Substitutions in a minibinder against kinesin light chain

The starting design is an 86-residue minibinder that lies against a largely helical surface of kinesin light chain from Autobranchia. All structures and binding outcomes described here come from computation rather than experiment.

Target sequence: MCYIEQSKGRYANHEKAIEMFLQAHSIAGAKYREGHPDLVDTALALAQAYSSTGSEDGESAAEKYLNECLASCQTLHGPHHPKTLQVQDELARLYIRTDRSQDALSLLRPMLKEKCEVHGDYSEEVSDCHKMIASIYLSQGDLEKSLKAYKKCHGIETLVLGKNHRKTKDTERTMDILMASPGLSSKFVLSKEDELKKRPKFNAIVKPSKQVGGFKPQV

Starting design: SSSSALAAVVLKLLAWLQLGPDSVESVTPNYASRIPAVAEDSDDEEVRSMRAVFEEVIERSDNPRAIALARYVRRQLDSVLRRRRR

Here is the predicted structure of the unmutated complex.
Amino acid sequence: MCYIEQSKGRYANHEKAIEMFLQAHSIAGAKYREGHPDLVDTALALAQAYSSTGSEDGESAAEKYLNECLASCQTLHGPHHPKTLQVQDELARLYIRTDRSQDALSLLRPMLKEKCEVHGDYSEEVSDCHKMIASIYLSQGDLEKSLKAYKKCHGIETLVLGKNHRKTKDTERTMDILMASPGLSSKFVLSKEDELKKRPKFNAIVKPSKQVGGFKPQV
Amino acid sequence: SSSSALAAVVLKLLAWLQLGPDSVESVTPNYASRIPAVAEDSDDEEVRSMRAVFEEVIERSDNPRAIALARYVRRQLDSVLRRRRR
């Protein structure tokens, strides 16, 4: 562990980092059985290093190691173990950034159930899962489902982390951007029309100009 | 609302910004570099509509990387609109 961390600190070059982690993974593979925690940790490090290259070949290599890691974790630890959930989180993030929304959702929906059982319905882990689901709906152009999921995320973050926490404010800004953008806001406003008494929040807009971003503010 | 290639790229960039810089930073600049090509196939109304999304990011965000990305995208979309006016 210390050796791997020191190697990361010395090698800023992606290729050098990949070579170091390939050696560590090969050594762990020769020494340990499939599913051993050290083998899982080296696979996670390899996946991250390959993803950092930003190339399609790098993401394909990352996916290979993450799938291997997931199969091992499910066998060794089962579906409820934090390590299994950690690998699933990384795989979901890979699917999101490689434009594989269906694969991401298929993974995330069962993950949400597992995280609720392990951490409770009101936990940062559950809110992070809702945020990933919201991101997928946003990338698909389903702005109604995206905003609904962001609202769930924000509600949990407010309860668990507090209204002024960085993550809570980031989620709120995201919701504000989606609702204030002219090309997007008409769909969200129509979805919220049954709450007409909720006027647009001009108090949340710090800029002095009037609320112009909502040409079709609401309704 | 349009299901154009430009809108799809824009919404994905927004989705990635929400996941945090560390999880997607390695791929976001390369993906954003596609904006000029997909914007050429979109009409002026769509380009202006997506430009407005990144104006909101610039105005509302306190994340320097999100602002830098948004300014890059805005510059590329402005370049497309400028070339069409000649």

Helix 1 of the binder sets Leu11, Ala15 and Leu19 against a stretch of the target that includes Ile96, Met132, Leu138 and Leu184. In the same helix, Lys12 forms a salt bridge with target Asp99, Trp16 rests on Arg97, and Gln18 hydrogen-bonds to Thr174. Helix 2 reaches target Ser51, Ser52 and Arg97, while helix 3 covers Asp176, Ile177 and Leu184.

Step 1. L11F/W16F/L19V/E56D is predicted to disfavor binding. In binder helix 1, Phe11 loses target Leu184, Phe16 stays on Arg97, and the shorter Val19 keeps Ile96 but no longer reaches Met132 or Ser135. Asp56 in helix 3 remains peripheral. The pose shifts and helix 2 loses contacts. Poorer nonpolar coverage may be responsible, but no single substitution can be blamed, and the starting design is kept.

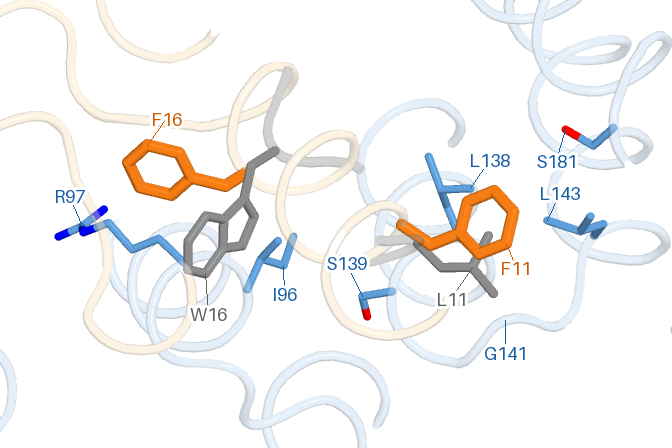
L11F and W16F near target Arg97, Leu138 and Leu143, with old side chains in gray, new ones in orange and target residues in blue. These views use one predicted model apiece and draw its polar contacts as dashes; a bond that most other predictions lack is treated as absent in the text.

Step 2. Predicted affinity after W16L stands far above that of the starting design. Unlike the tryptophan, Leu16 makes no steady contact with the target. The gains lie elsewhere: binder Lys12 and Asn30 hydrogen-bond to the backbones of target Ile96 and Gly54, and Val24 meets Arg97. Removing the bulky ring may let the neighbouring segments settle more closely. This becomes the best design so far.

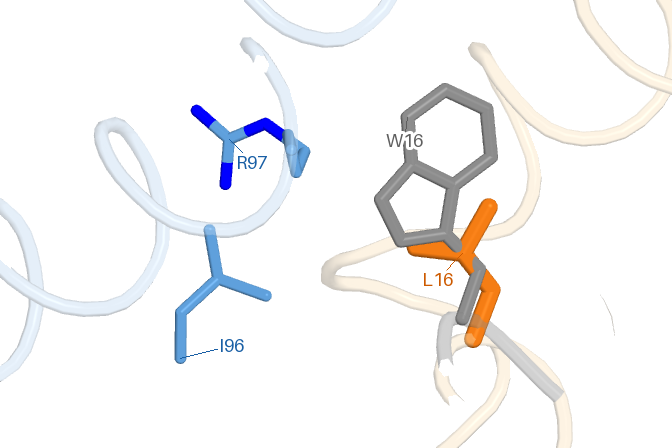
W16L beside target Ile96 and Arg97.

Step 3. The Y72L form is predicted to perform far worse than the best design so far. Tyr72 in binder helix 4 lies against target Tyr3 and Ile4, a contact leucine does not sustain. Binder Val24, Ser26 and Pro29 also lose contacts, suggesting that the larger aromatic side chain steadies this edge of the interface. Tyr72 stays.

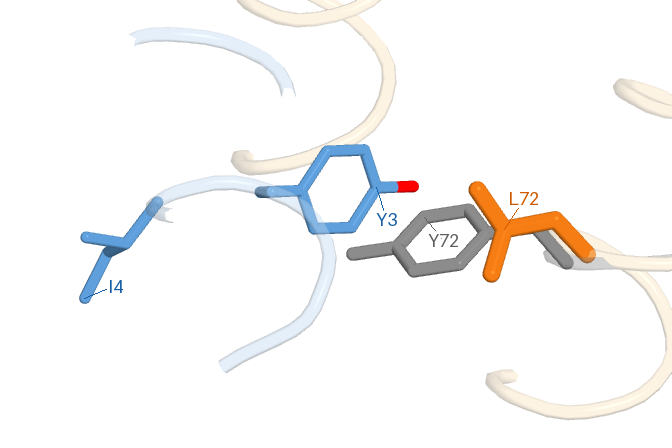
Y72L with target Tyr3 and Ile4.

Step 4. With L14I/S26R/P29Y/V57A, predicted binding deteriorates sharply. Beforehand, binder Leu14 grazes target Leu138, Leu178 and Leu184, Ser26 hydrogen-bonds to the Ser51 backbone, Pro29 meets Tyr3 and Ser7, and Val57 covers Ile177. The variant cannot be placed reliably, so the cause remains unresolved and the set is dropped.

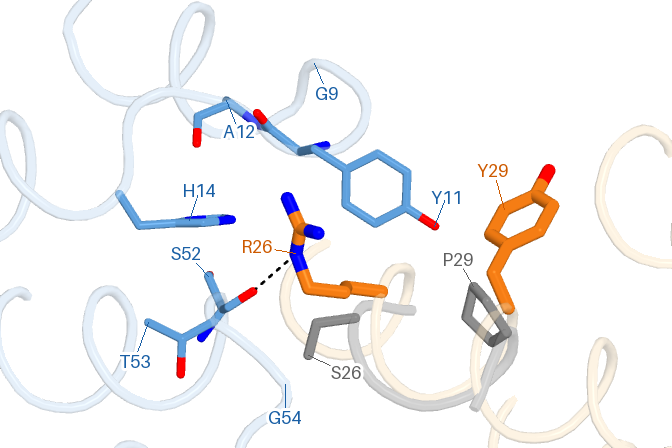
S26R and P29Y near target Tyr11, Ser52 and Gly54.

Step 5. L19R is predicted to disfavor binding strongly. Binder Leu19 sits against target Ile96, Met132 and Ser135, and with arginine no dependable arrangement of the complex emerges. A charged group is probably costly in this mostly nonpolar site, especially with target Lys131 nearby. The leucine is retained.

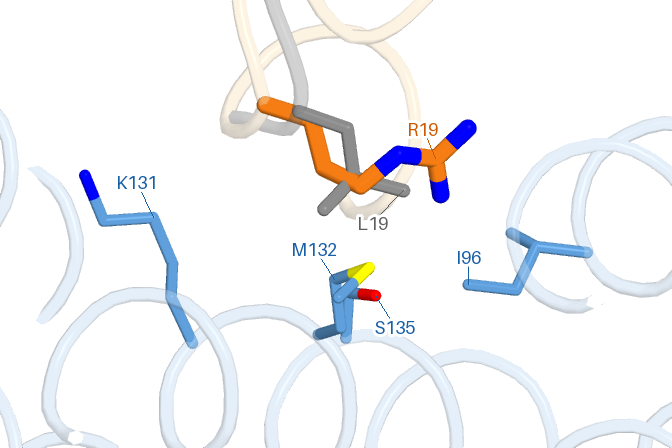
L19R among target Ile96, Lys131, Met132 and Ser135.

Step 6. Computed affinity after R60Q falls below that of the best design so far. Arg60 in binder helix 3 lies over target Ile177 and pairs with Asp176, whereas Gln60 meets Arg173 through side-chain contact and a backbone hydrogen bond. Binder Val57 also leaves Ile177. New contacts from binder Glu25 and Tyr31 apparently do not offset the lost salt bridge and packing, and Arg60 stays.

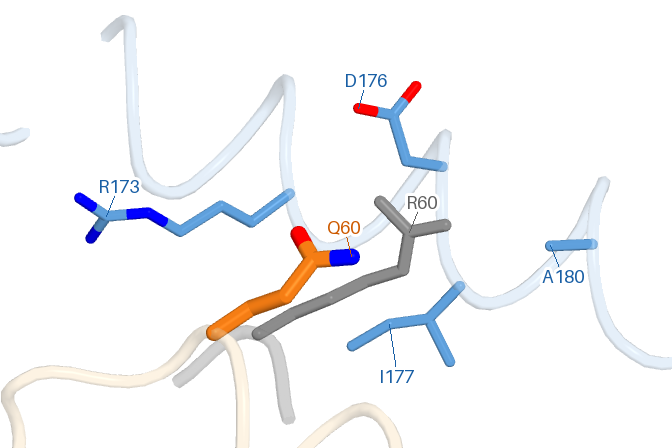
R60Q with target Arg173, Asp176 and Ile177.

Step 7. The P29I form is expected to bind far less well than the best design so far. In binder helix 2, Pro29 contacts target Tyr3 and Ser7, while Ile29 contacts Ser7 and Tyr11. Binder Ser26 and Tyr31 lose hydrogen bonds to the target backbone, and Tyr72 loses Tyr3. Proline's rigid ring may hold this region in a suitable shape, and it is kept.

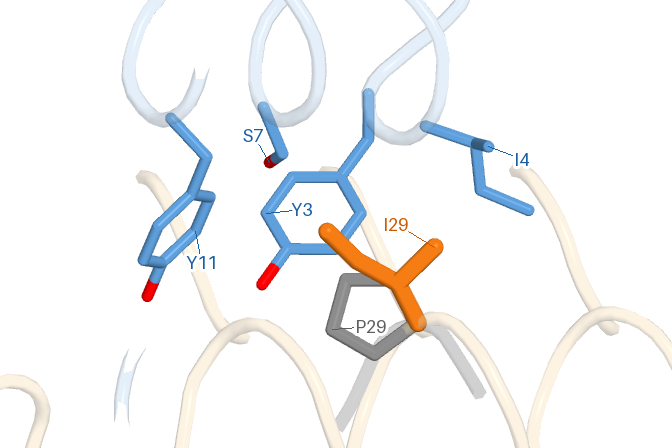
P29I near target Tyr3, Ser7 and Tyr11.

Step 8. With L14K, modelled binding deteriorates greatly. Leu14 in binder helix 1 only brushes target Leu138, Leu178 and Leu184, yet the lysine variant yields no trustworthy placement. Charge is plausibly unwelcome among these leucines, although disruption of the binder's own fold is also possible. The substitution is discarded.

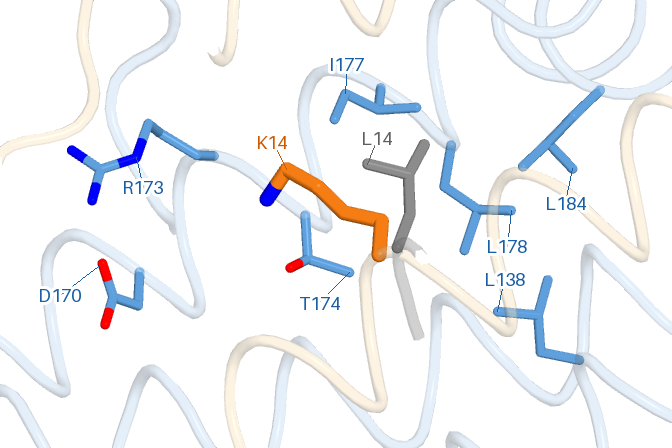
L14K near target Leu138, Leu178 and Leu184.

Step 9. Q18F is predicted to favor binding. Binder Gln18 touches target Tyr150 and hydrogen-bonds to Thr174, whereas Phe18 nestles among Leu138, Thr174, Ile177 and Leu178. Binder Leu16 now engages Ile96 and Arg97, though Lys12, Val24 and Ser26 each give up a contact. Covering this hydrophobic patch seems worth more than the hydrogen bond. The W16L/Q18F variant becomes the best design so far.

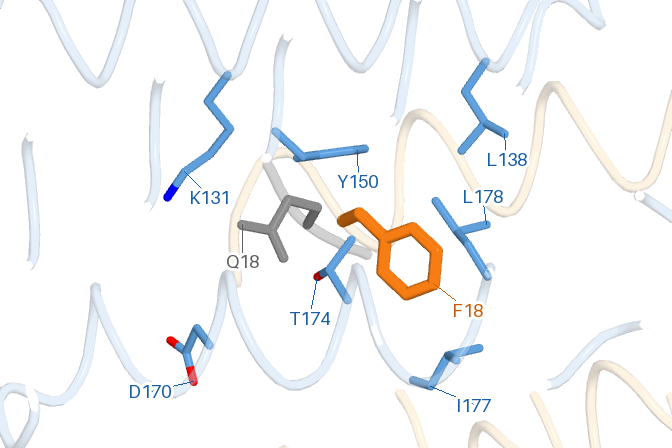
Q18F with target Leu138, Tyr150, Thr174, Ile177 and Leu178.

Step 10. Predicted affinity after L11N/M50Y/V57W/D62E stands far below that of the best design so far. Binder Asn11 and Tyr50 both lose target Leu184, with Tyr50 meeting Pro182 instead. Trp57 stays on Ile177, and Glu62 forms salt bridges with Arg166 and Arg173. The pose shifts, and binder Phe18 leaves Leu178. Reduced nonpolar packing is a plausible cause, but the substitutions cannot be judged separately, and none is kept.

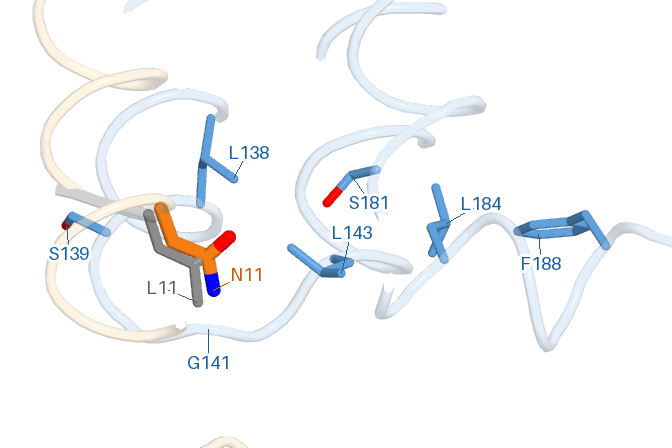
L11N near target Leu138, Leu143 and Leu184.

Step 11. The A7Q form is predicted to perform about on a par with the best design so far. Ala7 in binder helix 1 has no lasting target contact, while the longer Gln7 hydrogen-bonds to the backbone at Gly183 and Leu184. Binder Leu11 and Ser26 gain contacts, but the salt bridge from binder Glu46 to target Lys187 disappears. Gains and losses may cancel, and the design is left unchanged.

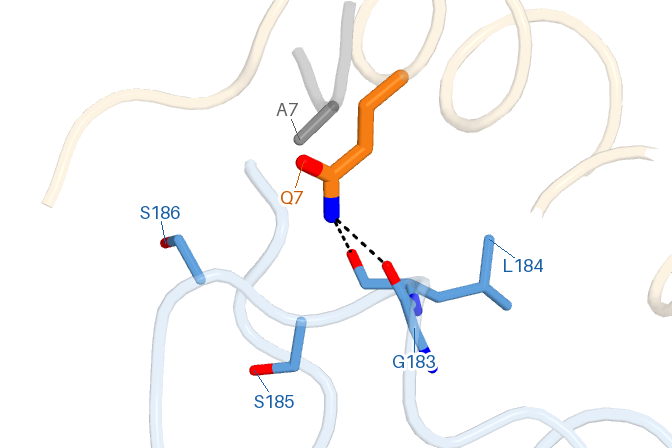
A7Q beside target Gly183 and Leu184.

Step 12. With F18W, predicted binding deteriorates relative to the best design so far. Binder Trp18 touches the same target residues as phenylalanine: Leu138, Thr174, Ile177 and Leu178. Binder Glu56 gains Ile177, and the Glu46 salt bridge is lost. These contacts do not clearly explain the decline, though the larger indole may fit less comfortably. Phe18 remains.

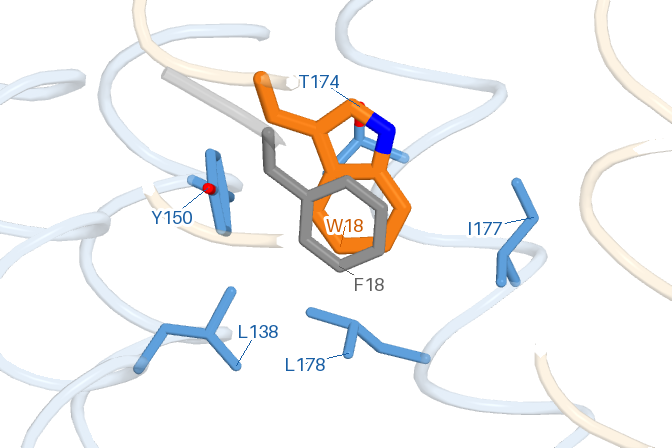
F18W among target Leu138, Thr174, Ile177 and Leu178.

Step 13. L11F/A15G/F18Q/E56K is predicted to disfavor binding strongly. Binder Phe11 adds target Leu143 and Lys56 adds Ile177, but the pose shifts. Gly15 loses alanine's close fit against Ser135, Leu138 and Ser139 and its backbone hydrogen bond to Ser135. Gln18 retains only Thr174. Reversing step 9 probably contributes, and glycine may loosen helix 1, but their shares are unknown. The set is dropped.

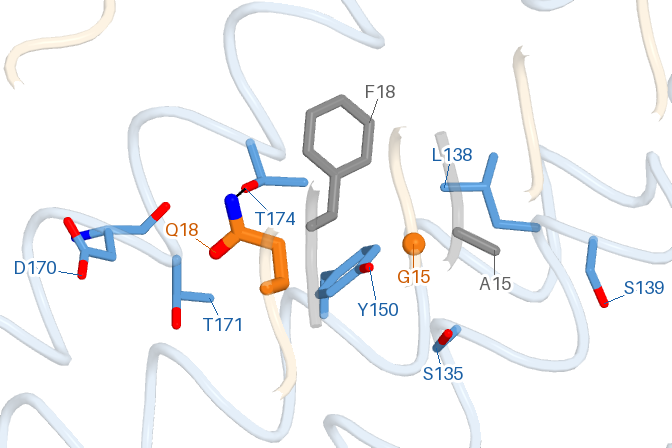
F18Q and A15G near target Ser135, Leu138, Ser139 and Thr174.

Step 14. Computed affinity after A7Q/S49A/E56Q/D62G rises above that of the best design so far. Binder Gln7 again hydrogen-bonds to the target backbone at Gly183 and Leu184. Like their predecessors, Ala49 skims Gly183 and Gln56 rests on Ala180. In the binder's loop, Gly62 gives up a salt bridge with target Arg173 but removes a negative charge near Asp170. Binder Pro29 regains Tyr3, while Glu46 loses Lys187. Because A7Q alone was about neutral, the gain appears to need at least one of the other changes, perhaps by easing charge repulsion. All four are carried forward.

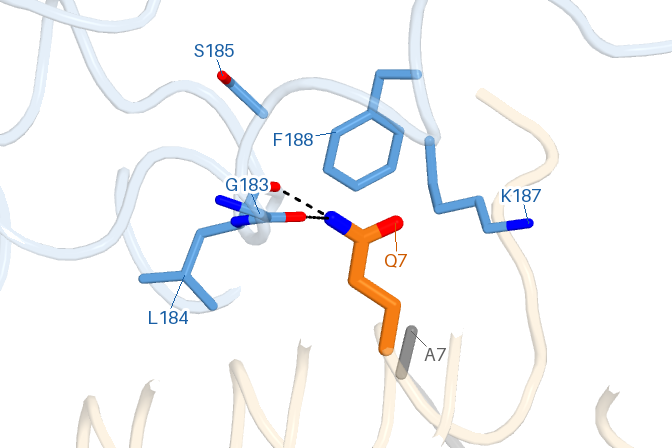
A7Q with target Gly183, Leu184 and Lys187.

Step 15. The V24P form is expected to perform about as well as the best design so far. Val24 in binder helix 2 has no persistent target contact in this background, whereas Pro24 leans on Arg97. The added contact evidently contributes little, and valine is retained.

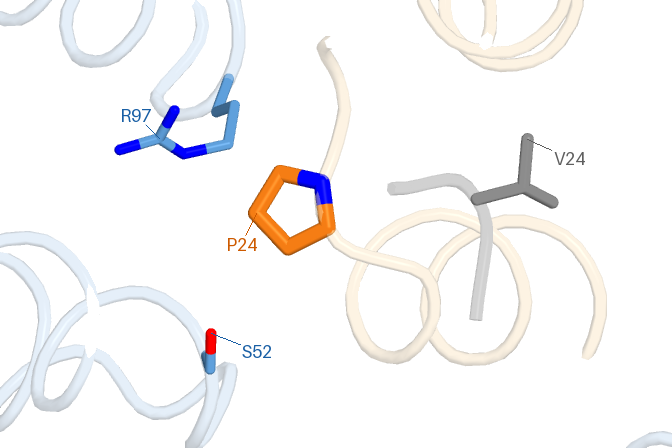
V24P near target Ser52 and Arg97, with the old binder laid onto the new pose.

The best design overall comes from step 14 and carries A7Q/W16L/Q18F/S49A/E56Q/D62G. It is predicted to bind far better than the starting design, with a confidently modelled interface.

Final design: SSSSALQAVVLKLLALLFLGPDSVESVTPNYASRIPAVAEDSDDEEVRAMRAVFEQVIERSGNPRAIALARYVRRQLDSVLRRRRR

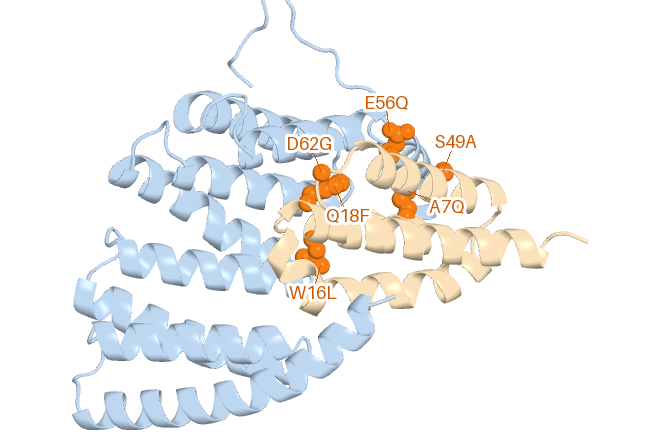
The whole final complex, with the target in pale blue, the binder in pale orange and side chains that differ from the start as orange spheres.

For this target, the predictions favor a binder whose first helix presents a well-fitted nonpolar face. Position 18 is best served by phenylalanine, rather than glutamine or tryptophan, against target Leu138, Ile177 and Leu178. Leucine is preferred to tryptophan at 16, beside Ile96 and Arg97, and to a positively charged residue at 14 and 19. Leu11 and Ala15 complete this face, although neither was varied alone.

Around it, the predictions favor binder Arg60 beside target Asp176, along with rigid Pro29 and aromatic Tyr72 near the target's N-terminus. Gln7 and uncharged residues at 56 and 62 are supported only as part of a combination with Ala49. The changes to avoid are those that bring charge into the nonpolar face, oversize its aromatic side chains or weaken these flanking supports, and an extra contact at the rim does not by itself assure better predicted binding.